# Substitutions in a minibinder against a nucleotide kinase

The target is a nucleotide kinase from unclassified Ignavibacteria, or possibly one domain of it.

Target sequence: MNSVILYTGEKGVGKSTYLQELFLLKPNVCGILQPRIKGIKFLVDIESAEKRRLELDSNSPMENVITIGDYLFSRDTFLWGTQKLTEAIMRANGLLIIDELGPLELSGAGLEPLLSEIITKSIVQKKNLLLVVRPTLIQQVIAIYGLPSPLIVWYGEKIPVESAC

Starting binder sequence: VTKEEISRLLREFLESFIEAHGKGDAEDRAILDRGWDVFLKIYAVPPPKAEDHYEELKSLVEQFRERMRRRQ

All structures and outcomes here are computed predictions, and none has been tested by experiment.

## 1. Phe17 to Met

With the binder's Phe17 changed to Met, predicted binding is reduced relative to the starting design. Phe17, in the first helix, lies against the target's Pro113, Leu114 and Glu117. A flexible methionine may replace the ring's packing poorly while offering nothing in return, but the variant cannot be placed reliably on the target, so this is an inference. The starting design remains the running best.

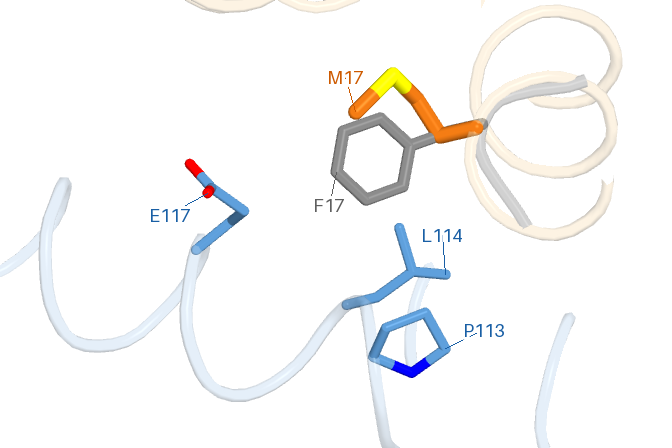
Phe17 to Met, overlaid on the earlier pose, with the old side chain gray, the new one orange and target residues Pro113, Leu114 and Glu117 blue. Dashes in these pictures mark polar contacts in a single prediction; the text follows the consensus of the predictions, so the two can differ.

## 2. Phe39 to Leu

Phe39 to Leu, in the binder's second helix, greatly improves predicted binding. The phenylalanine rests on the target's Thr86, whereas the leucine meets Met90. The gain comes even though binder Asp37 loses its salt bridge to target Lys121 and binder Leu40 leaves target Ile89. The smaller side chain probably lets the helix settle more comfortably. This design becomes the running best.

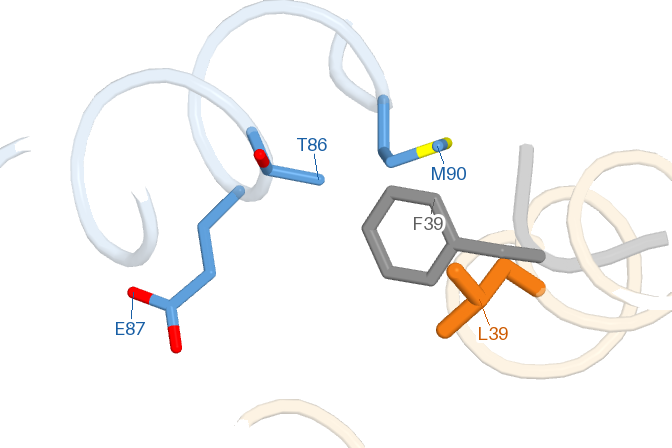
Phe39 to Leu, beside target residues Thr86, Glu87 and Met90.

## 3. Leu39 to Lys and Tyr43 to Phe

The design combining Leu39 to Lys with Tyr43 to Phe is far inferior by the score. In the running best, both positions touch the target's Met90, and Tyr43 also reaches its Glu87. No dependable arrangement emerges for the variant. A charge beside the nonpolar methionine is a plausible cost, although this design cannot separate it from the loss of the tyrosine hydroxyl. Neither substitution is kept.

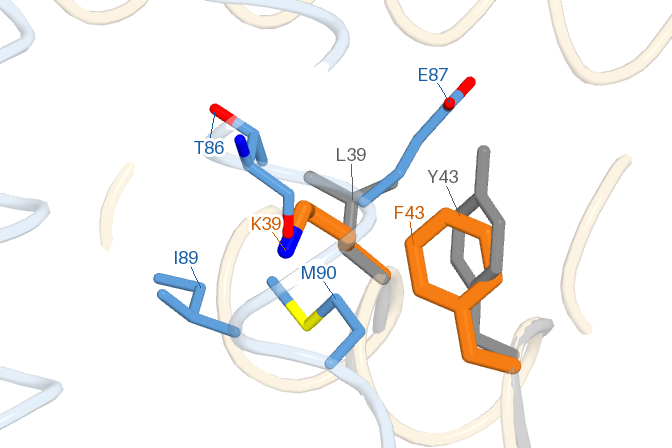
Leu39 to Lys and Tyr43 to Phe, overlaid on the earlier pose near target residues Thr86, Glu87, Ile89 and Met90.

## 4. Leu40 to Phe

Predicted binding is improved by Leu40 to Phe. From this position in the second helix, leucine reaches only the target's Met90. Phenylalanine keeps that contact and extends to the target's Lys121 and Gln125. Both have hydrocarbon segments beneath their polar tips, and covering these with a flat ring may account for the gain. Phe40 joins Leu39 in the running best.

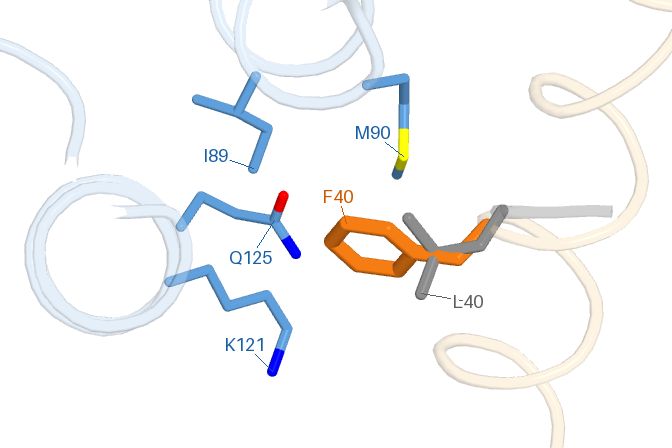
Leu40 to Phe, among target residues Ile89, Met90, Lys121 and Gln125.

## 5. Tyr43 to Glu

Changing Tyr43 to Glu sharply reduces predicted binding. The tyrosine lies along the target's Glu87 and Met90, while the variant's position is uncertain. Glutamate removes the aromatic surface and would bring a negative charge close to Glu87, so lost packing and repulsion may both contribute. Tyr43 stays.

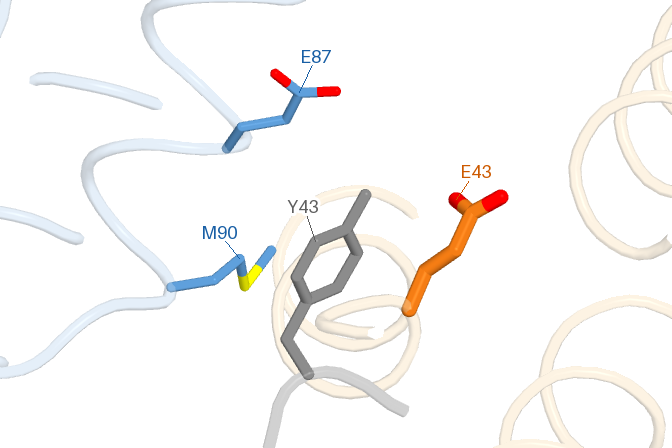
Tyr43 to Glu, superimposed on the earlier pose with target residues Glu87 and Met90.

## 6. Ser7 to Asn and Arg11 to Met

Together, Ser7 to Asn and Arg11 to Met in the first helix give a design that is inferior by the score. Ser7 hydrogen-bonds to the target's Gln83, while Arg11 forms a salt bridge with the target's Asp76 and leans on its Leu79. Asn7 only grazes Gln83 and Glu87, and Met11 touches Leu79 and Gln83 but cannot pair with a charge. Binder Tyr43 also loses contact with Glu87. The missing polar interactions are a likely cause, though neither substitution can be singled out, and both are dropped.

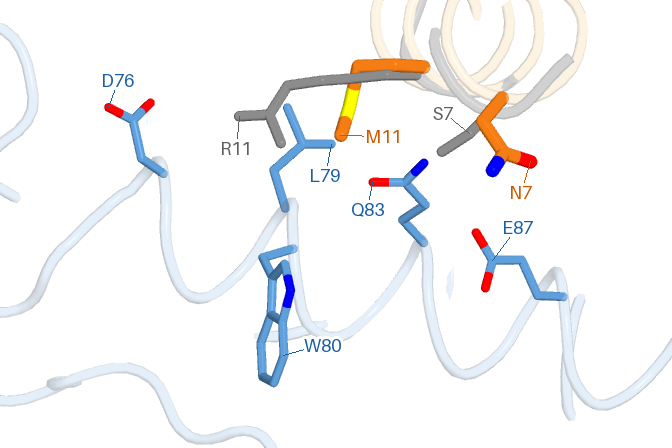
Ser7 to Asn and Arg11 to Met, with target residues Asp76, Leu79, Gln83 and Glu87.

## 7. Leu39 to Phe and Phe40 to Val

Predicted binding is greatly reduced when Leu39 to Phe accompanies Phe40 to Val. Leu39 and Phe40 share the target's Met90, with Phe40 extending to its Lys121 and Gln125; the new contacts cannot be assigned with confidence. The pair restores a ring that fares worse than leucine at position 39 and puts a short residue with low helix propensity at position 40. Either could be costly, and the running best stands.

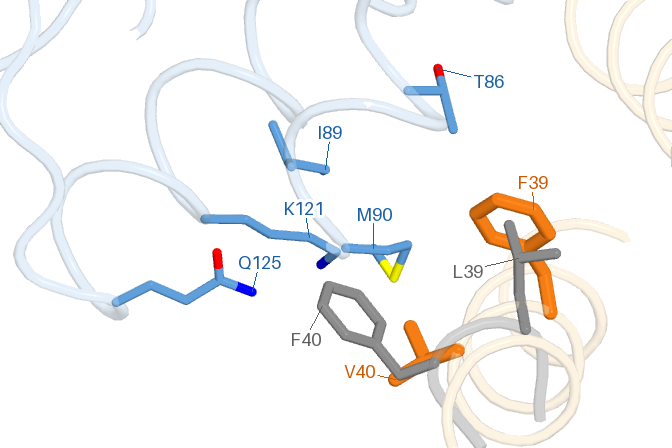
Leu39 to Phe and Phe40 to Val, near target residues Thr86, Met90, Lys121 and Gln125.

## 8. Trp36 to Gln

Trp36 to Gln makes the design far inferior by the score. From the second helix, the tryptophan spans the target's Thr86, Met90, Leu114, Glu117 and Lys121, linking two helical stretches. The variant has no well-defined placement. Glutamine is smaller and more polar than the indole-bearing side chain and presumably cannot cover this surface, so Trp36 is retained.

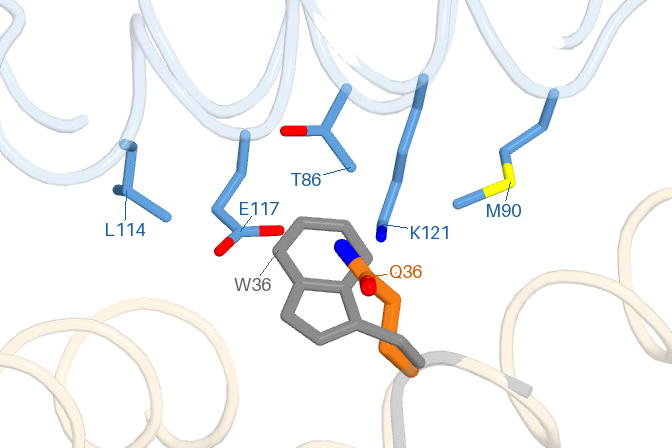
Trp36 to Gln, overlaid on the earlier pose among target residues Thr86, Met90, Leu114, Glu117 and Lys121.

## 9. Leu39 to Phe and Phe40 to Trp

Pairing Leu39 to Phe with Phe40 to Trp reduces predicted binding by a wide margin. The original residues sit together on the target's Met90, and the prediction is too uncertain to show where their replacements go. Enlarging both neighbors may crowd this patch. Phe39 is shared with design 7, which casts suspicion on it and leaves the effect of Trp40 unresolved. Neither is adopted.

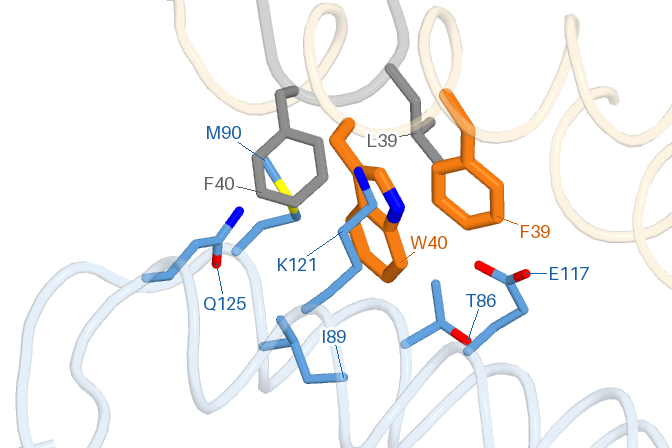
Leu39 to Phe and Phe40 to Trp, beside target residues Thr86, Ile89, Met90, Lys121 and Gln125.

## 10. Phe13 to Trp and Leu39 to Gly

With Phe13 to Trp and Leu39 to Gly, the design is superior by the score. Phe13, in the first helix, has no consistent target contact, and Trp13 only brushes the target's Thr86. Gly39 keeps just a trace of the leucine's contact with Met90. Elsewhere, binder Leu14 gains target Thr82 and binder Tyr43 gains target Arg91, while binder Leu10 and Phe17 lose Gln83 and Glu117, respectively.

The new residues' own contacts do not explain the gain. A larger side chain on one helix and a smaller one on the other may adjust how the binder sits. Both are carried into the running best.

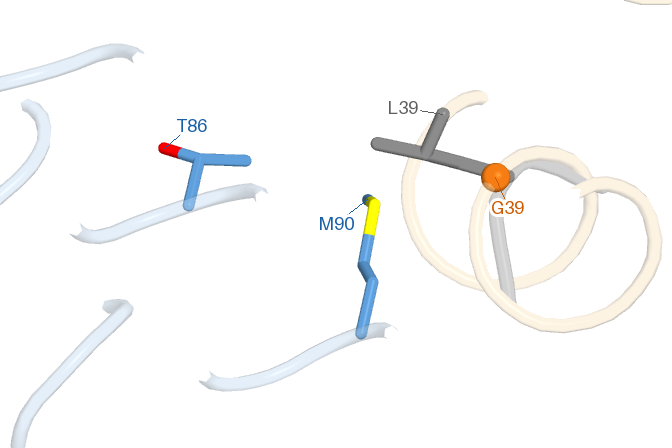
Leu39 to Gly, with target residues Thr86 and Met90.

## 11. Phe17 to Lys and Phe40 to Leu

Predicted binding is essentially unchanged by Phe17 to Lys together with Phe40 to Leu. Lys17 gives up the target's Pro113, keeps Leu114 and forms a salt bridge with Glu117. Leu40 holds the target's Met90 but loses Ile89, Lys121 and Gln125. Among other binder residues, Trp13 gains Met90, Trp36 trades its Leu114 contact for a hydrogen bond to Glu117, and Asp33 comes near that glutamate's like charge. Gains and losses appear to cancel, and the running best is not replaced.

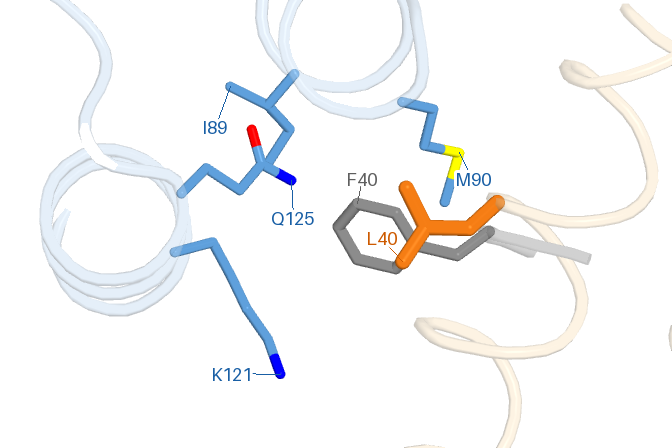
Phe40 to Leu, near target residues Ile89, Met90, Lys121 and Gln125.

## 12. Ser7 to Tyr and Trp36 to Glu

Ser7 to Tyr and Trp36 to Glu yield a design that is far inferior by the score. In the running best, Ser7 hydrogen-bonds to the target's Gln83, and Trp36 covers its Thr86, Ile89, Met90, Leu114, Glu117 and Lys121. The variant cannot be positioned with any assurance. Tyrosine may be too bulky for the serine's place, and glutamate would set a charge against nonpolar surface near Glu117. Their separate costs are unknown, and both are discarded.

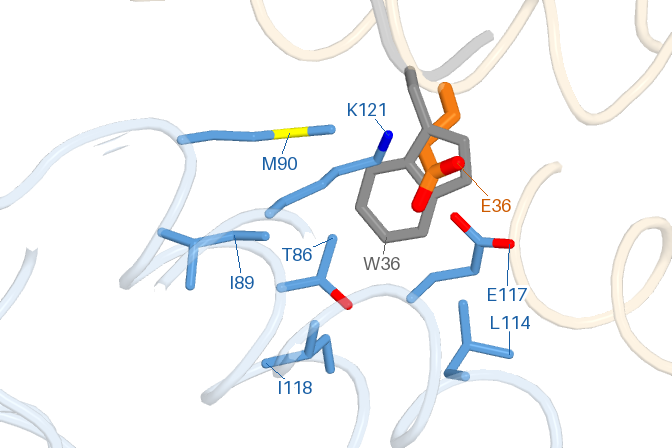
Trp36 to Glu, superimposed on the earlier pose with target residues including Thr86, Met90, Leu114 and Glu117.

## 13. Phe40 to Leu

On its own, Phe40 to Leu reduces predicted binding. Leucine again touches only the target's Met90, leaving Ile89, Lys121 and Gln125, while binder Phe17 shifts from target Pro113 to Glu117. The result agrees with design 4 on the value of the ring's reach. It also suggests that Lys17 compensates for this loss in design 11, perhaps through its salt bridge. Phe40 is kept.

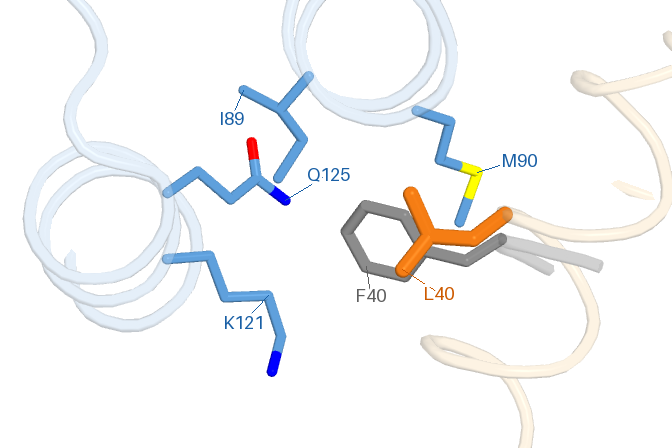
Phe40 to Leu, with target residues Ile89, Met90, Lys121 and Gln125 around it.

## 14. Tyr43 to Phe

Tyr43 to Phe leaves predicted binding about the same. Either ring lies against the target's Glu87, Met90 and Arg91, so the hydroxyl seems to add little. This points to Lys39 as the likelier cause of the loss in design 3, although the surrounding sequence differs there. The running best retains Tyr43.

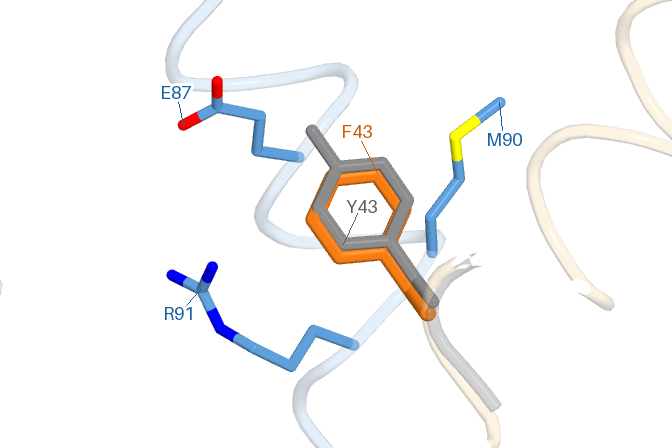
Tyr43 to Phe, beside target residues Glu87, Met90 and Arg91.

## 15. Trp36 to Asp

After Trp36 to Asp, predicted binding is greatly reduced. The indole's broad contact, from the target's Thr86 and Met90 across to Leu114 and Lys121, has no reliably modelled counterpart in the variant. Aspartate is short, costly to bury and of the same charge as the target's Glu117. Since neutral glutamine also fares badly, the loss of a large nonpolar surface is the simplest common explanation. Trp36 remains.

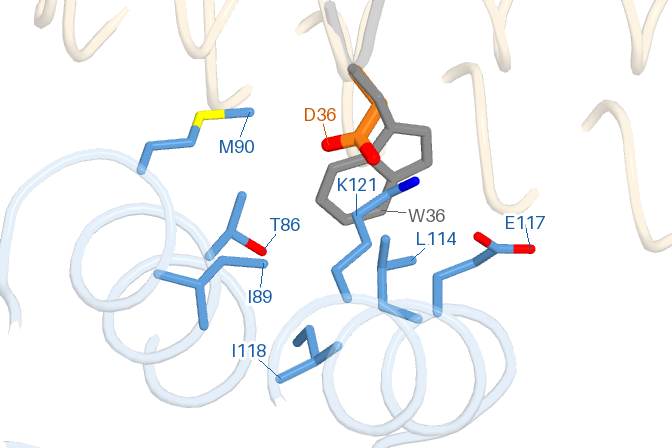
Trp36 to Asp, overlaid on the earlier pose near target residues Thr86, Met90, Leu114, Glu117 and Lys121.

## 16. Leu10 to Phe

The design carrying Leu10 to Phe is inferior by the score. Leu10, in the first helix, fits against the target's Thr86, Glu87 and Met90. Phenylalanine keeps Glu87 and Met90 but loses Thr86, suggesting that a rigid ring follows this surface less closely than a branched chain. The substitution is set aside.

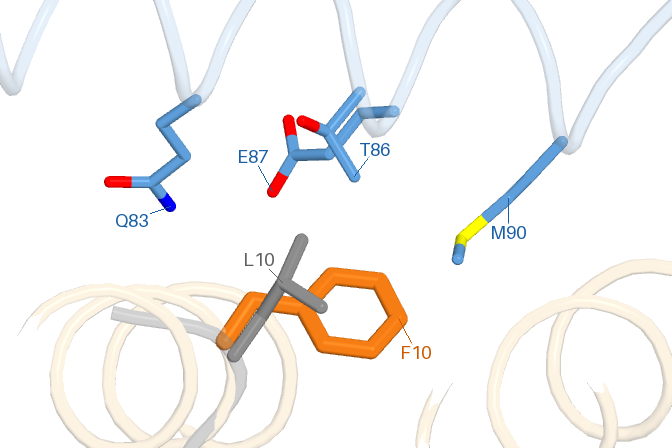
Leu10 to Phe, with target residues Gln83, Thr86, Glu87 and Met90.

## 17. Leu14 to Phe

Leu14 to Phe brings a large reduction in predicted binding. The leucine, one turn along from Leu10, nestles among the target's Thr82, Gln83, Thr86 and Leu114. Phenylalanine exchanges Thr86 for Leu79, and the disturbance spreads: binder Ser7 loses its hydrogen bonds to Gln83, and binder Leu10 leaves Thr86. The larger ring seems to push the first helix out of position, and Leu14 is retained.

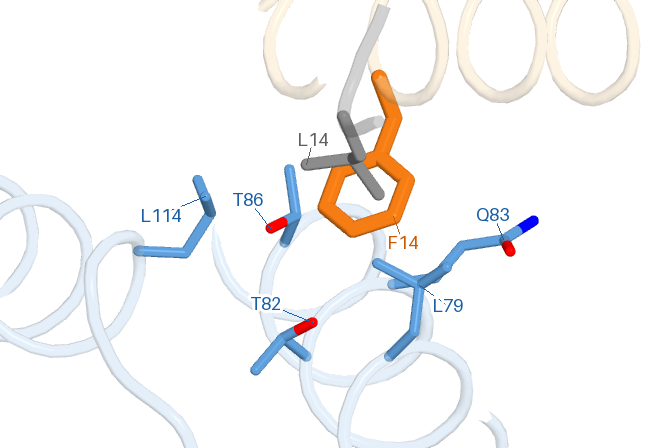
Leu14 to Phe, among target residues Leu79, Thr82, Gln83, Thr86 and Leu114.

## The final design and what the target favors

The best design overall is design 10, which is far superior to the start by the score and has a confidently predicted interface. Its net substitutions are Phe13 to Trp, Phe39 to Gly and Leu40 to Phe.

Final binder sequence: VTKEEISRLLREWLESFIEAHGKGDAEDRAILDRGWDVGFKIYAVPPPKAEDHYEELKSLVEQFRERMRRRQ

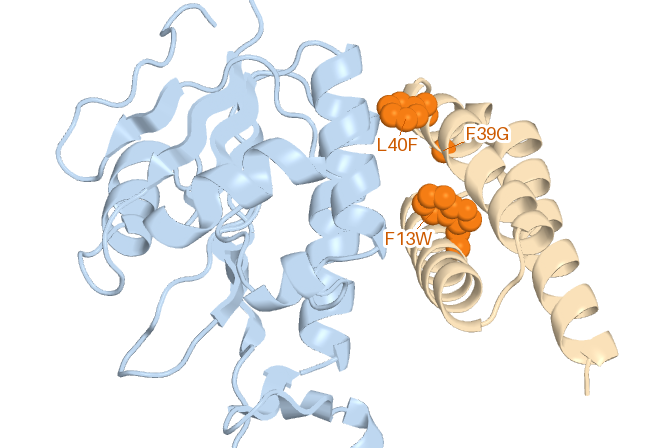
The final complex, with the target pale blue, the binder pale orange and the side chains that differ from the start as orange spheres.

The predictions favor an aromatic face on the binder's second helix, gathered around the target's Met90. Position 36 calls for tryptophan over smaller polar or acidic residues. At position 40, phenylalanine is preferred to leucine and reaches the target's Lys121 and Gln125. Position 43 accepts tyrosine or phenylalanine, but not glutamate. Position 39 does better with less bulk, as leucine or as glycine paired with Trp13; phenylalanine and probably lysine are best avoided there.

On the first helix, the predictions favor leucine over phenylalanine at positions 10 and 14, especially 14. Ser7, which hydrogen-bonds to the target's Gln83, and Arg11, which rests on its Leu79, are worth keeping, although neither is tested alone. Position 17 prefers phenylalanine to methionine, with lysine a plausible alternative that pairs with the target's Glu117. Added bulk is expected to help where it reaches more of the target without dislodging neighboring contacts.